Designing a minibinder against the post-segregation killing protein PndC

The target is PndC from Enterobacteriaceae: MFRTVYCHLHGEPTWNGRILHTHYATGQLAEALVEHGDIRCLGPRCDKPAGHTLQNPVDGVTAYYGRDSGFRMDSEAREYRSFREAIATESTEEVRFHYVFIDGYWKVMYRTPEGWKMKALALALRRCPK

The starting binder, and first parent sequence, is: QDFYEKFGVEPGEPVAFHIILRKSKIGFSTPAMKKYNRTLEKEAKSLEEFLELLKEVIEEEERLEKELN

All structures and effects on binding described here are computed predictions, and none has been tested by experiment.

1. The binder is altered by mutating phenylalanine 7 to aspartate and glutamate 41 to isoleucine, and its predicted grip loosens. In the parent, Phe7 of the first helix rests on target Phe97 and Tyr110, while Glu41 of the second helix only grazes target Leu123. The variant cannot be placed reliably on the target. A charge beside aromatic rings is a plausible cause, though the two mutations are not separated. The parent sequence stays, as it does whenever a variant fails to improve on it.

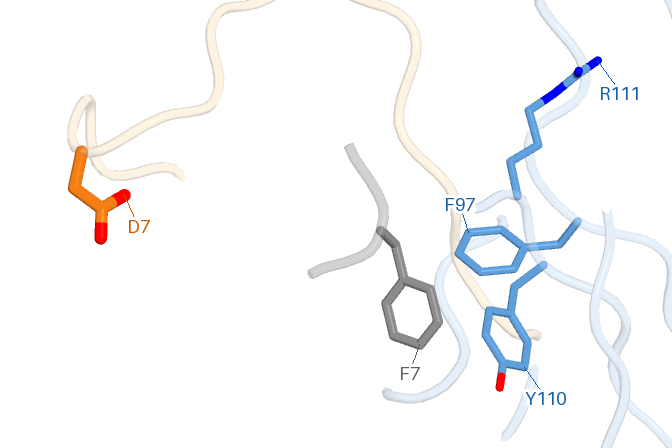
Phenylalanine 7 to aspartate, overlaid on the parent's pose, with the old side chain gray, the new one orange, and target Phe97, Tyr110 and Arg111 blue. Each close-up shows one of several predicted models, with close polar atoms joined by dashes; the text follows the consensus of the predictions, so the two can differ.

2. Grafting asparagine 37 to serine and leucine 51 to phenylalanine onto the parent sequence loosens its predicted grip. Binder Asn37 hydrogen-bonds to target Tyr105, and Leu51 in the binder's third helix lies against target Phe83 and Arg84. No dependable complex emerges; serine may be too short, or phenylalanine too bulky.

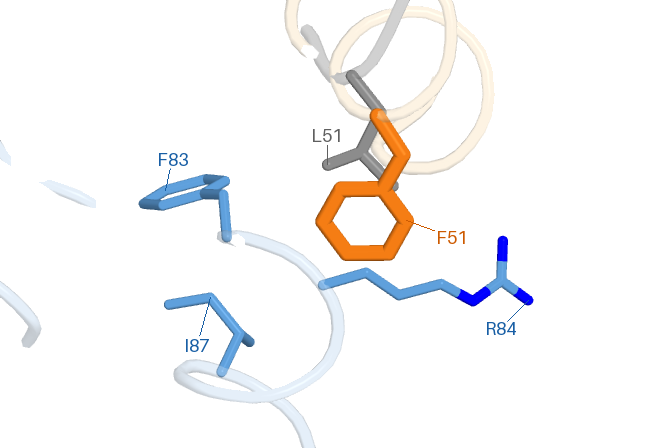
Leucine 51 to phenylalanine, with target Phe83, Arg84 and Ile87.

3. Carrying alanine 16 to aspartate and asparagine 37 to phenylalanine, the modeled complex appears less stable than the parent's. Ala16, on the binder's strand, fits against target Tyr6, Glu94 and Val95. The new arrangement is uncertain, but aspartate could repel that glutamate, and phenylalanine cannot supply the side-chain hydrogen bond to target Tyr105.

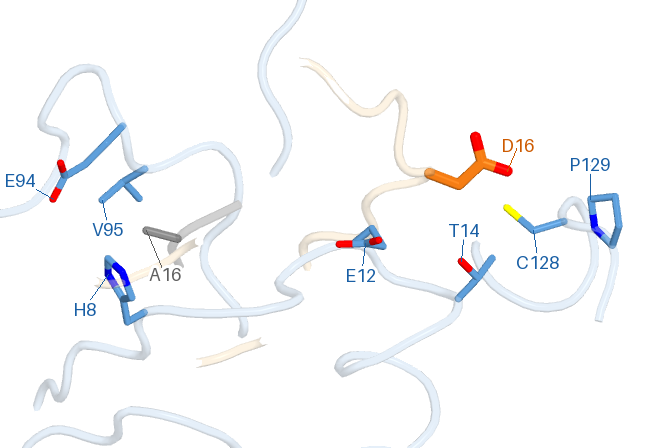
Alanine 16 to aspartate, overlaid on the parent's pose, with target His8, Glu94 and Val95.

4. When phenylalanine 17 to alanine is introduced into the parent sequence, predicted binding declines. Binder Phe17 pairs its backbone with target Cys7 and contacts target Gly11, Asn16, Phe97 and Tyr99. Without the ring, the binder has no well-defined placement, suggesting that this parent depends on its packing.

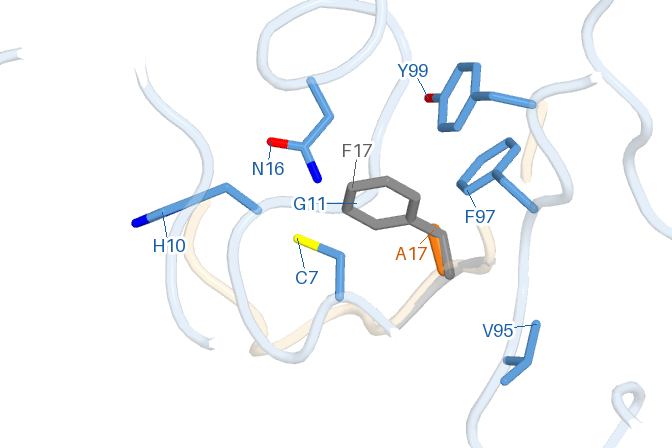
Phenylalanine 17 to alanine, with target Cys7, Gly11, Asn16, Phe97 and Tyr99.

5. The prediction is that alanine 16 to isoleucine, together with isoleucine 58 to valine, weakens binding. The first mutation may crowd target Tyr6, Glu94 and Val95, while the second may reduce the third helix's contact with target Phe2. The model is too uncertain to distinguish these possibilities.

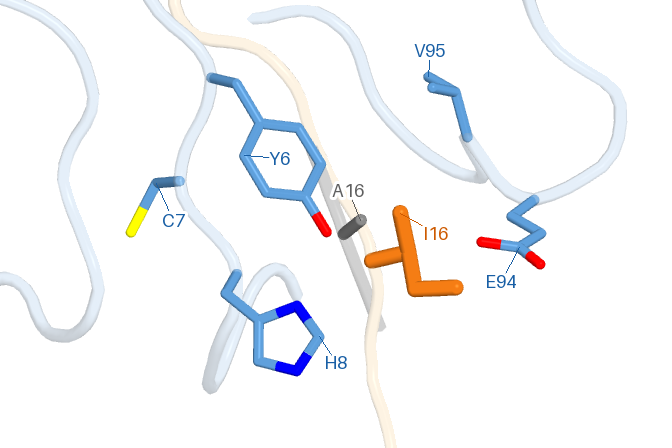
Alanine 16 to isoleucine, with target Tyr6, Glu94 and Val95.

6. The binder is altered by mutating phenylalanine 3 to tyrosine, histidine 18 to lysine and tyrosine 36 to leucine, and its predicted grip tightens greatly. On the binder's strand, Lys18 keeps the backbone bonds to target Phe97 and Tyr99 and replaces histidine's hydrogen bond to target Glu90 with a salt bridge, despite the nearby positive charge of target Arg78. Binder position 3 loses its contact with target Pro13, and position 36 still touches target Lys107. The salt bridge is an attractive explanation, but no mutation is tested alone. This variant becomes the parent sequence.

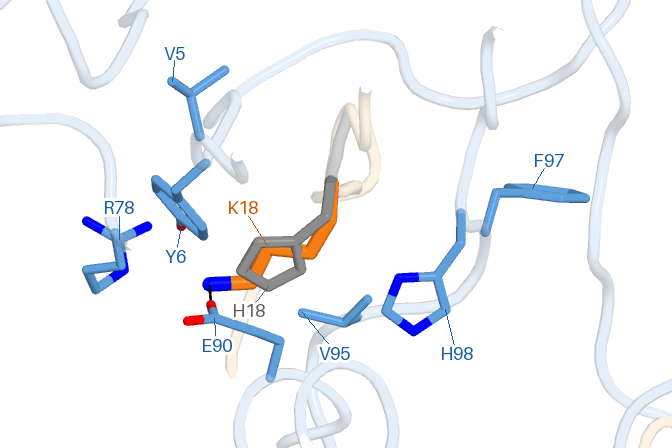
Histidine 18 to lysine, with target Tyr6, Arg78, Glu90 and His98.

7. Grafting phenylalanine 7 to tyrosine and valine 15 to isoleucine onto the parent loosens its predicted grip. Binder Tyr7 retains a backbone bond to target Arg96 and adds contact with target Phe97. In the loop before the binder's strand, Ile15 keeps valine's backbone bond to target Gly11 but loses that to His10, so the extra bulk may disturb the pairing.

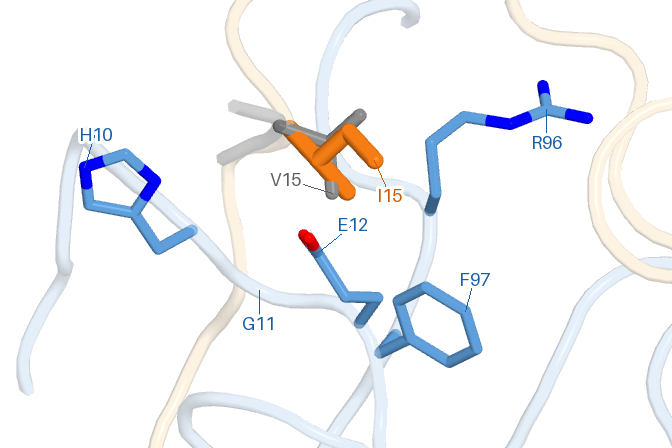
Valine 15 to isoleucine, with target His10, Gly11, Arg96 and Phe97.

8. Carrying isoleucine 20 to methionine and serine 46 to alanine, the modeled complex appears far less stable. Binder position 20 keeps its strand pairing but trades contact with target Thr4 and His98 for Ala86. Loop residue Ala46 only brushes target Lys117, where serine sat closely. Flexible methionine may fill the strand site less well than branched isoleucine, although either mutation could be responsible.

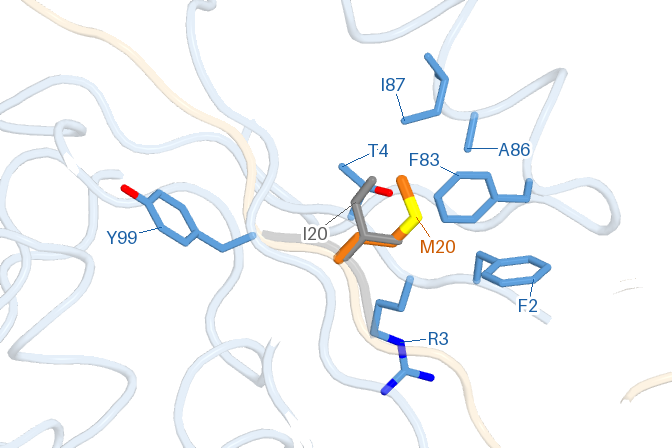
Isoleucine 20 to methionine, with target Phe2, Thr4, Phe83 and Ala86.

9. When serine 46 to phenylalanine and glutamate 48 to tyrosine are introduced, predicted binding declines sharply. Tyrosine cannot reproduce the salt bridge from binder Glu48 to target Arg84, and phenylalanine may be too large beside target Lys117. Both explanations rest on the parent's structure, since the variant's is unreliable.

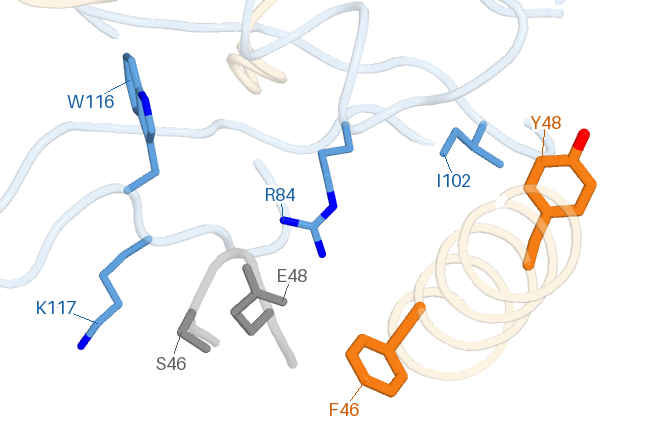
Glutamate 48 to tyrosine and serine 46 to phenylalanine, overlaid on the parent's pose, with target Arg84, Trp116 and Lys117.

10. The binder is altered by mutating leucine 54 to tyrosine, and its predicted grip tightens. In the third helix, leucine touches target Phe2 and Phe83, whereas tyrosine touches only Phe2. Elsewhere, binder Lys23 gains contact with target Met1 and binder Phe50 with target Ile102, while other contacts lapse. Aromatic packing or these small adjustments may account for the gain. Tyr54 joins the parent sequence.

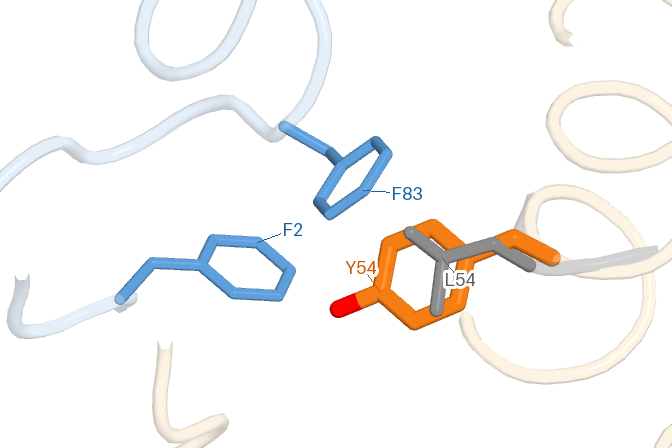
Leucine 54 to tyrosine, with target Phe2 and Phe83.

11. Grafting lysine 42 to leucine onto the parent greatly loosens its predicted grip. Lys42, at the end of the binder's second helix, scarcely reaches target Leu123. Leucine gains a backbone bond to target Met118, but the binder shifts, and its Ala16 and Lys18 lose contact with target Glu94 and Tyr6, respectively. A peripheral residue may thus influence how the whole binder sits.

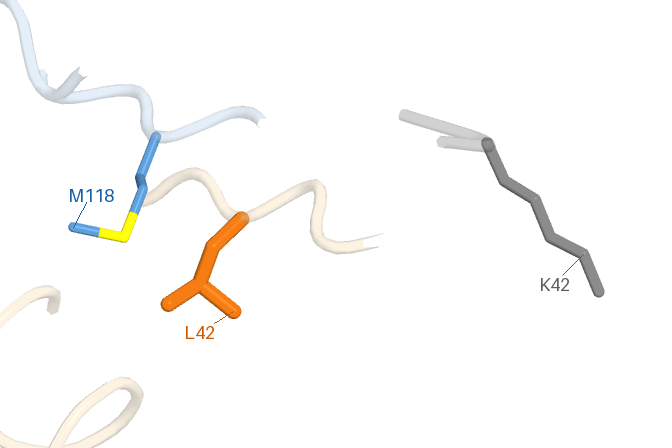
Lysine 42 to leucine, with the parent overlaid on the new pose beside target Met118.

12. Carrying valine 15 to methionine, lysine 45 to methionine and phenylalanine 50 to threonine, the modeled complex appears far less stable. Binder position 15 loses its backbone bond to target His10 and its packing against Gly11, Arg96 and Phe97. Binder position 50 retains target Met118 but loses Phe83 and Ile102, while position 45 keeps its backbone bond. Poorer packing at 15, 50 or both is the likely cost.

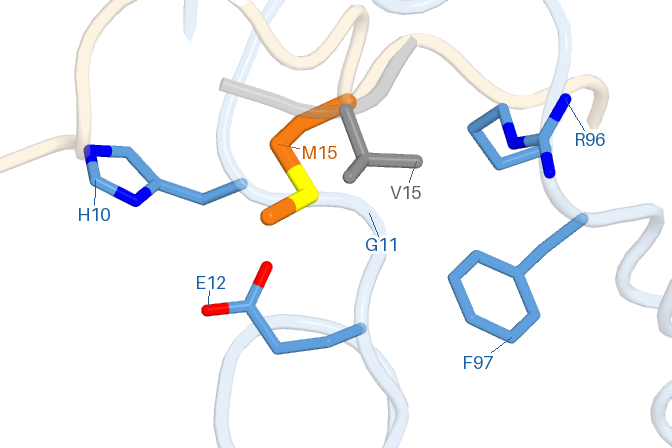
Valine 15 to methionine, with target His10, Gly11, Glu12, Arg96 and Phe97.

13. When valine 15 to alanine, phenylalanine 17 to methionine and asparagine 37 to histidine are introduced, predicted binding falls steeply. No trustworthy structure results. Alanine may leave valine's site underfilled, and histidine may disrupt the hydrogen bonds that binder Asn37 now makes to target Asp103 and Lys107. The contribution of binder Met17 cannot be separated.

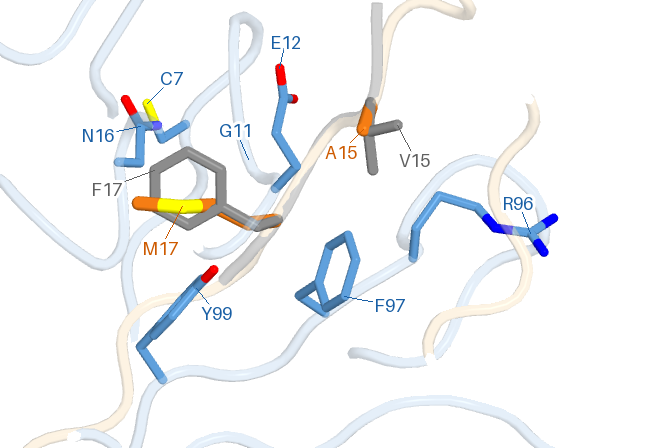
Phenylalanine 17 to methionine and valine 15 to alanine, with target Cys7, Gly11, Arg96, Phe97 and Tyr99.

14. The prediction is that lysine 6 to glutamate weakens binding. Lys6, in the binder's first helix, has no persistent partner, whereas glutamate hydrogen-bonds to target Tyr110 and forms salt bridges with target Lys119 and Arg127. These favorable contacts do not explain the decline. Losses elsewhere may outweigh them, as binder Leu21 parts from target Val34 and binder Lys23 from target Met1.

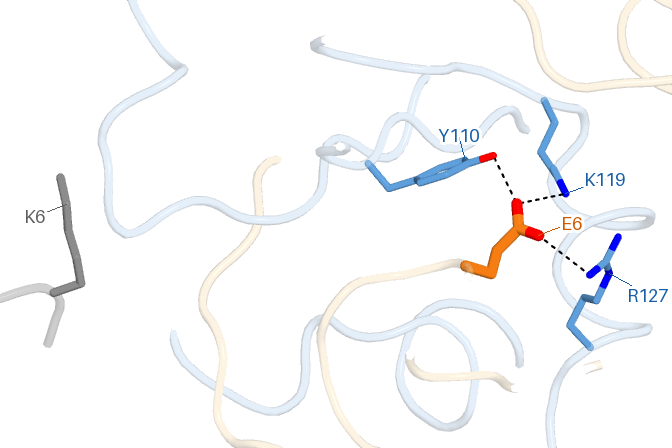
Lysine 6 to glutamate, with the parent overlaid on the new pose beside target Tyr110, Lys119 and Arg127.

15. The binder is altered by mutating lysine 6 to glutamate and phenylalanine 17 to methionine, and its predicted grip stays about the same. Binder Glu6 again engages target Tyr110 and Lys119, and methionine preserves the ring's contacts, including target Cys7, Asn16 and Tyr99. Since Glu6 alone is unfavorable, methionine appears to compensate. The parent sequence is unchanged.

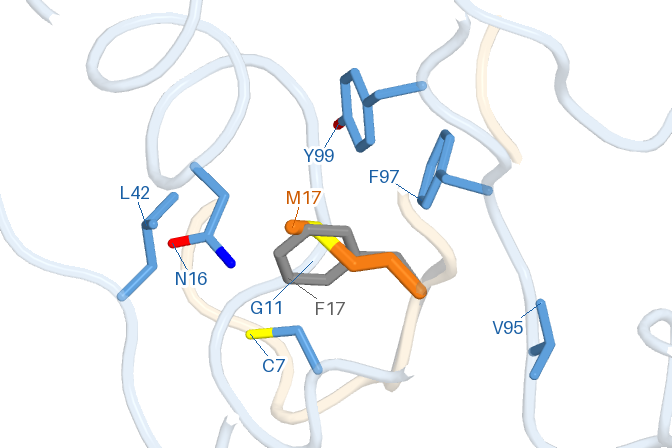
Phenylalanine 17 to methionine, with target Cys7, Gly11, Asn16, Phe97 and Tyr99.

16. Grafting alanine 44 to leucine onto the parent greatly loosens its predicted grip. Binder Ala44 lies in a loop against target Lys119. Leucine loses that contact and takes over the backbone bond to target Met118 from binder Lys45, suggesting that its bulk displaces the loop.

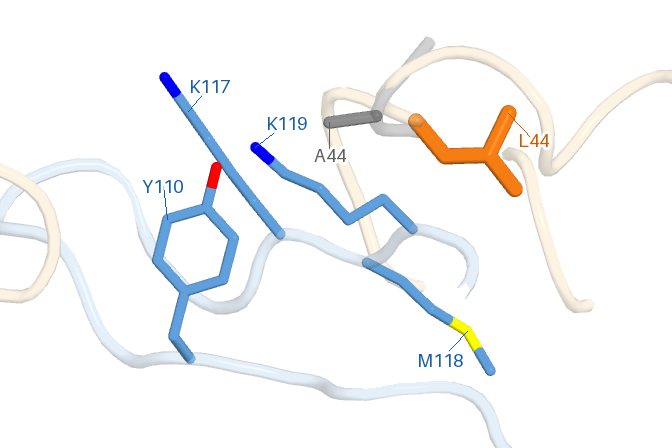
Alanine 44 to leucine, with target Tyr110, Lys117, Met118 and Lys119.

17. Carrying leucine 40 to tryptophan, the modeled complex appears far less stable. Leu40, in the binder's second helix, nestles among target Lys107, Met118 and Lys119 and bonds through its backbone to target Ala120. The variant finds no convincing fit, probably because the indole ring is too large for this site.

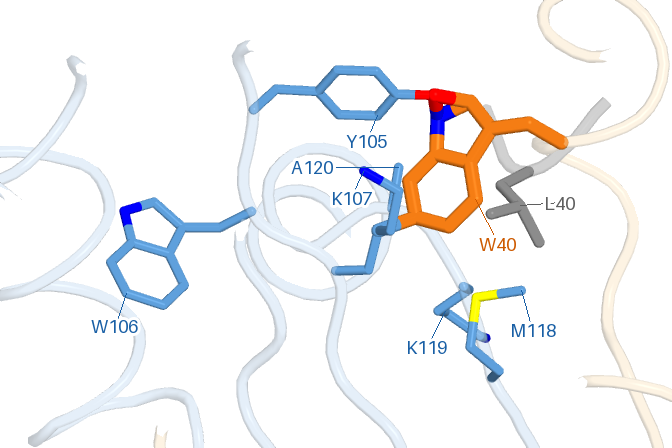
Leucine 40 to tryptophan, with target Lys107, Met118, Lys119 and Ala120.

18. When lysine 6 to glutamate and phenylalanine 17 to alanine are introduced, predicted binding improves. Binder Glu6 engages target Tyr110, Lys119 and Arg127, and binder Tyr3 gains contact with target Glu12, Pro13 and Cys128. Binder Ala17 gives up packing against target Cys7 and Asn16 but keeps its backbone bond and still touches target Gly11, Phe97 and Tyr99. With Glu6 present, predictions improve as position 17 shrinks from phenylalanine through methionine to alanine, perhaps because helix and strand can then settle together. Alanine is unfavorable in variant 4, but that binder also differs at positions 3, 18, 36 and 54, so Glu6 alone cannot be credited with the reversal. Both mutations are retained.

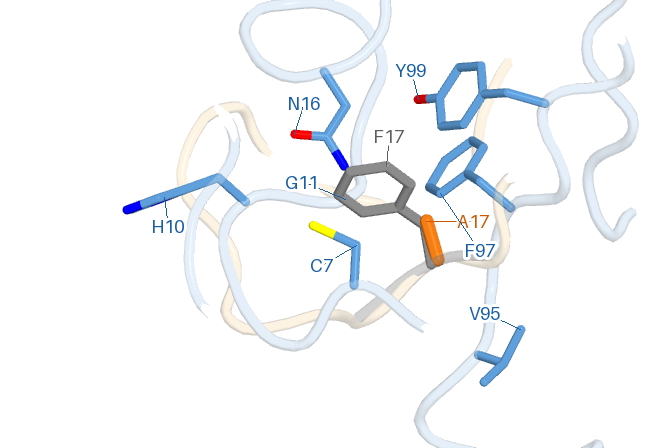
Phenylalanine 17 to alanine, with target Cys7, Gly11, Asn16, Phe97 and Tyr99.

19. The prediction is that glutamate 6 to glutamine, phenylalanine 7 to tryptophan and alanine 16 to threonine together weaken binding greatly. The binder's neutral Gln6 loses the salt bridges and the hydrogen bond to target Tyr110. Binder Trp7 keeps most of phenylalanine's partners but loses target Arg127, while binder Thr16 gains a hydrogen bond to the backbone of target His8 and loses contact with Val95. Lost charge pairing may contribute, though its share is unknown. The parent sequence stands.

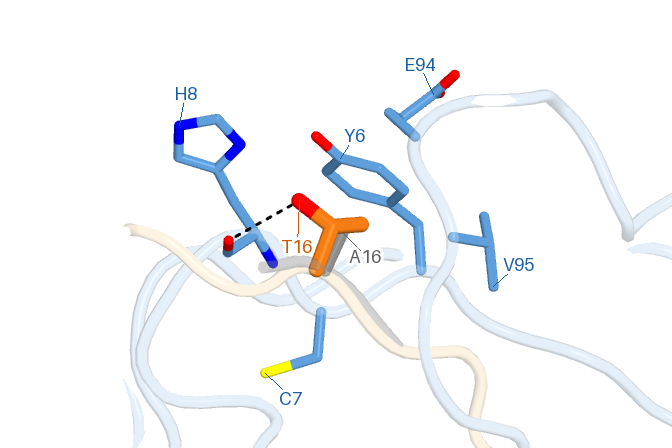
Alanine 16 to threonine, with target Tyr6, His8, Glu94 and Val95.

The best design is variant 18, which carries Tyr3, Glu6, Ala17, Lys18, Leu36 and Tyr54 and is predicted to bind far better than the starting binder: QDYYEEFGVEPGEPVAAKIILRKSKIGFSTPAMKKLNRTLEKEAKSLEEFLELYKEVIEEEERLEKELN

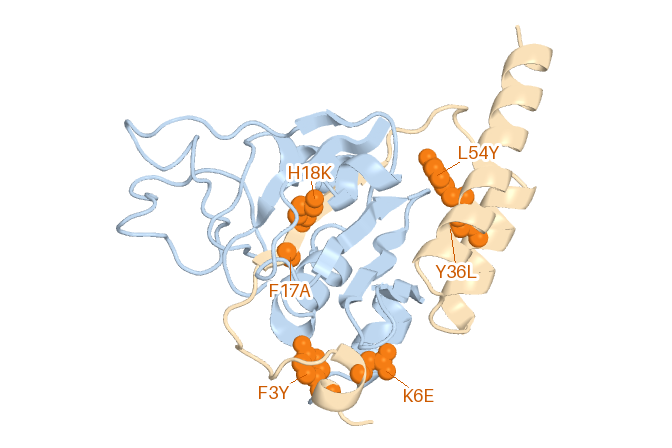
The whole final complex, with the target pale blue, the binder pale orange and the side chains that differ from the start as orange spheres.

The predictions favor a binder whose strand, positions 16 to 22, pairs its backbone with target strands on both sides, along Arg3 to Cys7 and Phe97 to Phe101. The preferred designs enter this strand through Val15 and a small Ala16, then present Lys18 and the hydrophobic Ile19, Ile20 and Leu21. In the final model, binder Lys18 bonds to the backbone of target Ala86 and Thr89, so its earlier salt bridge appears dispensable. Position 17 depends on context, favoring phenylalanine over alanine in the starting binder but alanine in the later one with Glu6.

Around the strand, the predictions favor aromatic binder residues at 7, against target Phe97 and Tyr110; at 50, against target Phe83, Ile102 and Met118; and at 54, against target Phe2. Leucines at binder positions 40 and 51 add further packing. Polar support comes from binder Asn37 beside target Asp103 and Lys107, binder Glu48 beside target Arg84 and, when paired with Ala17, binder Glu6 beside target Lys119 and Arg127. The predictions argue against tryptophan at 40 and leucine at 42 or 44 and, less directly because those mutations come in combinations, against replacing the binder's Phe7, Val15, Ala16, Ile20, Asn37 or Ser46.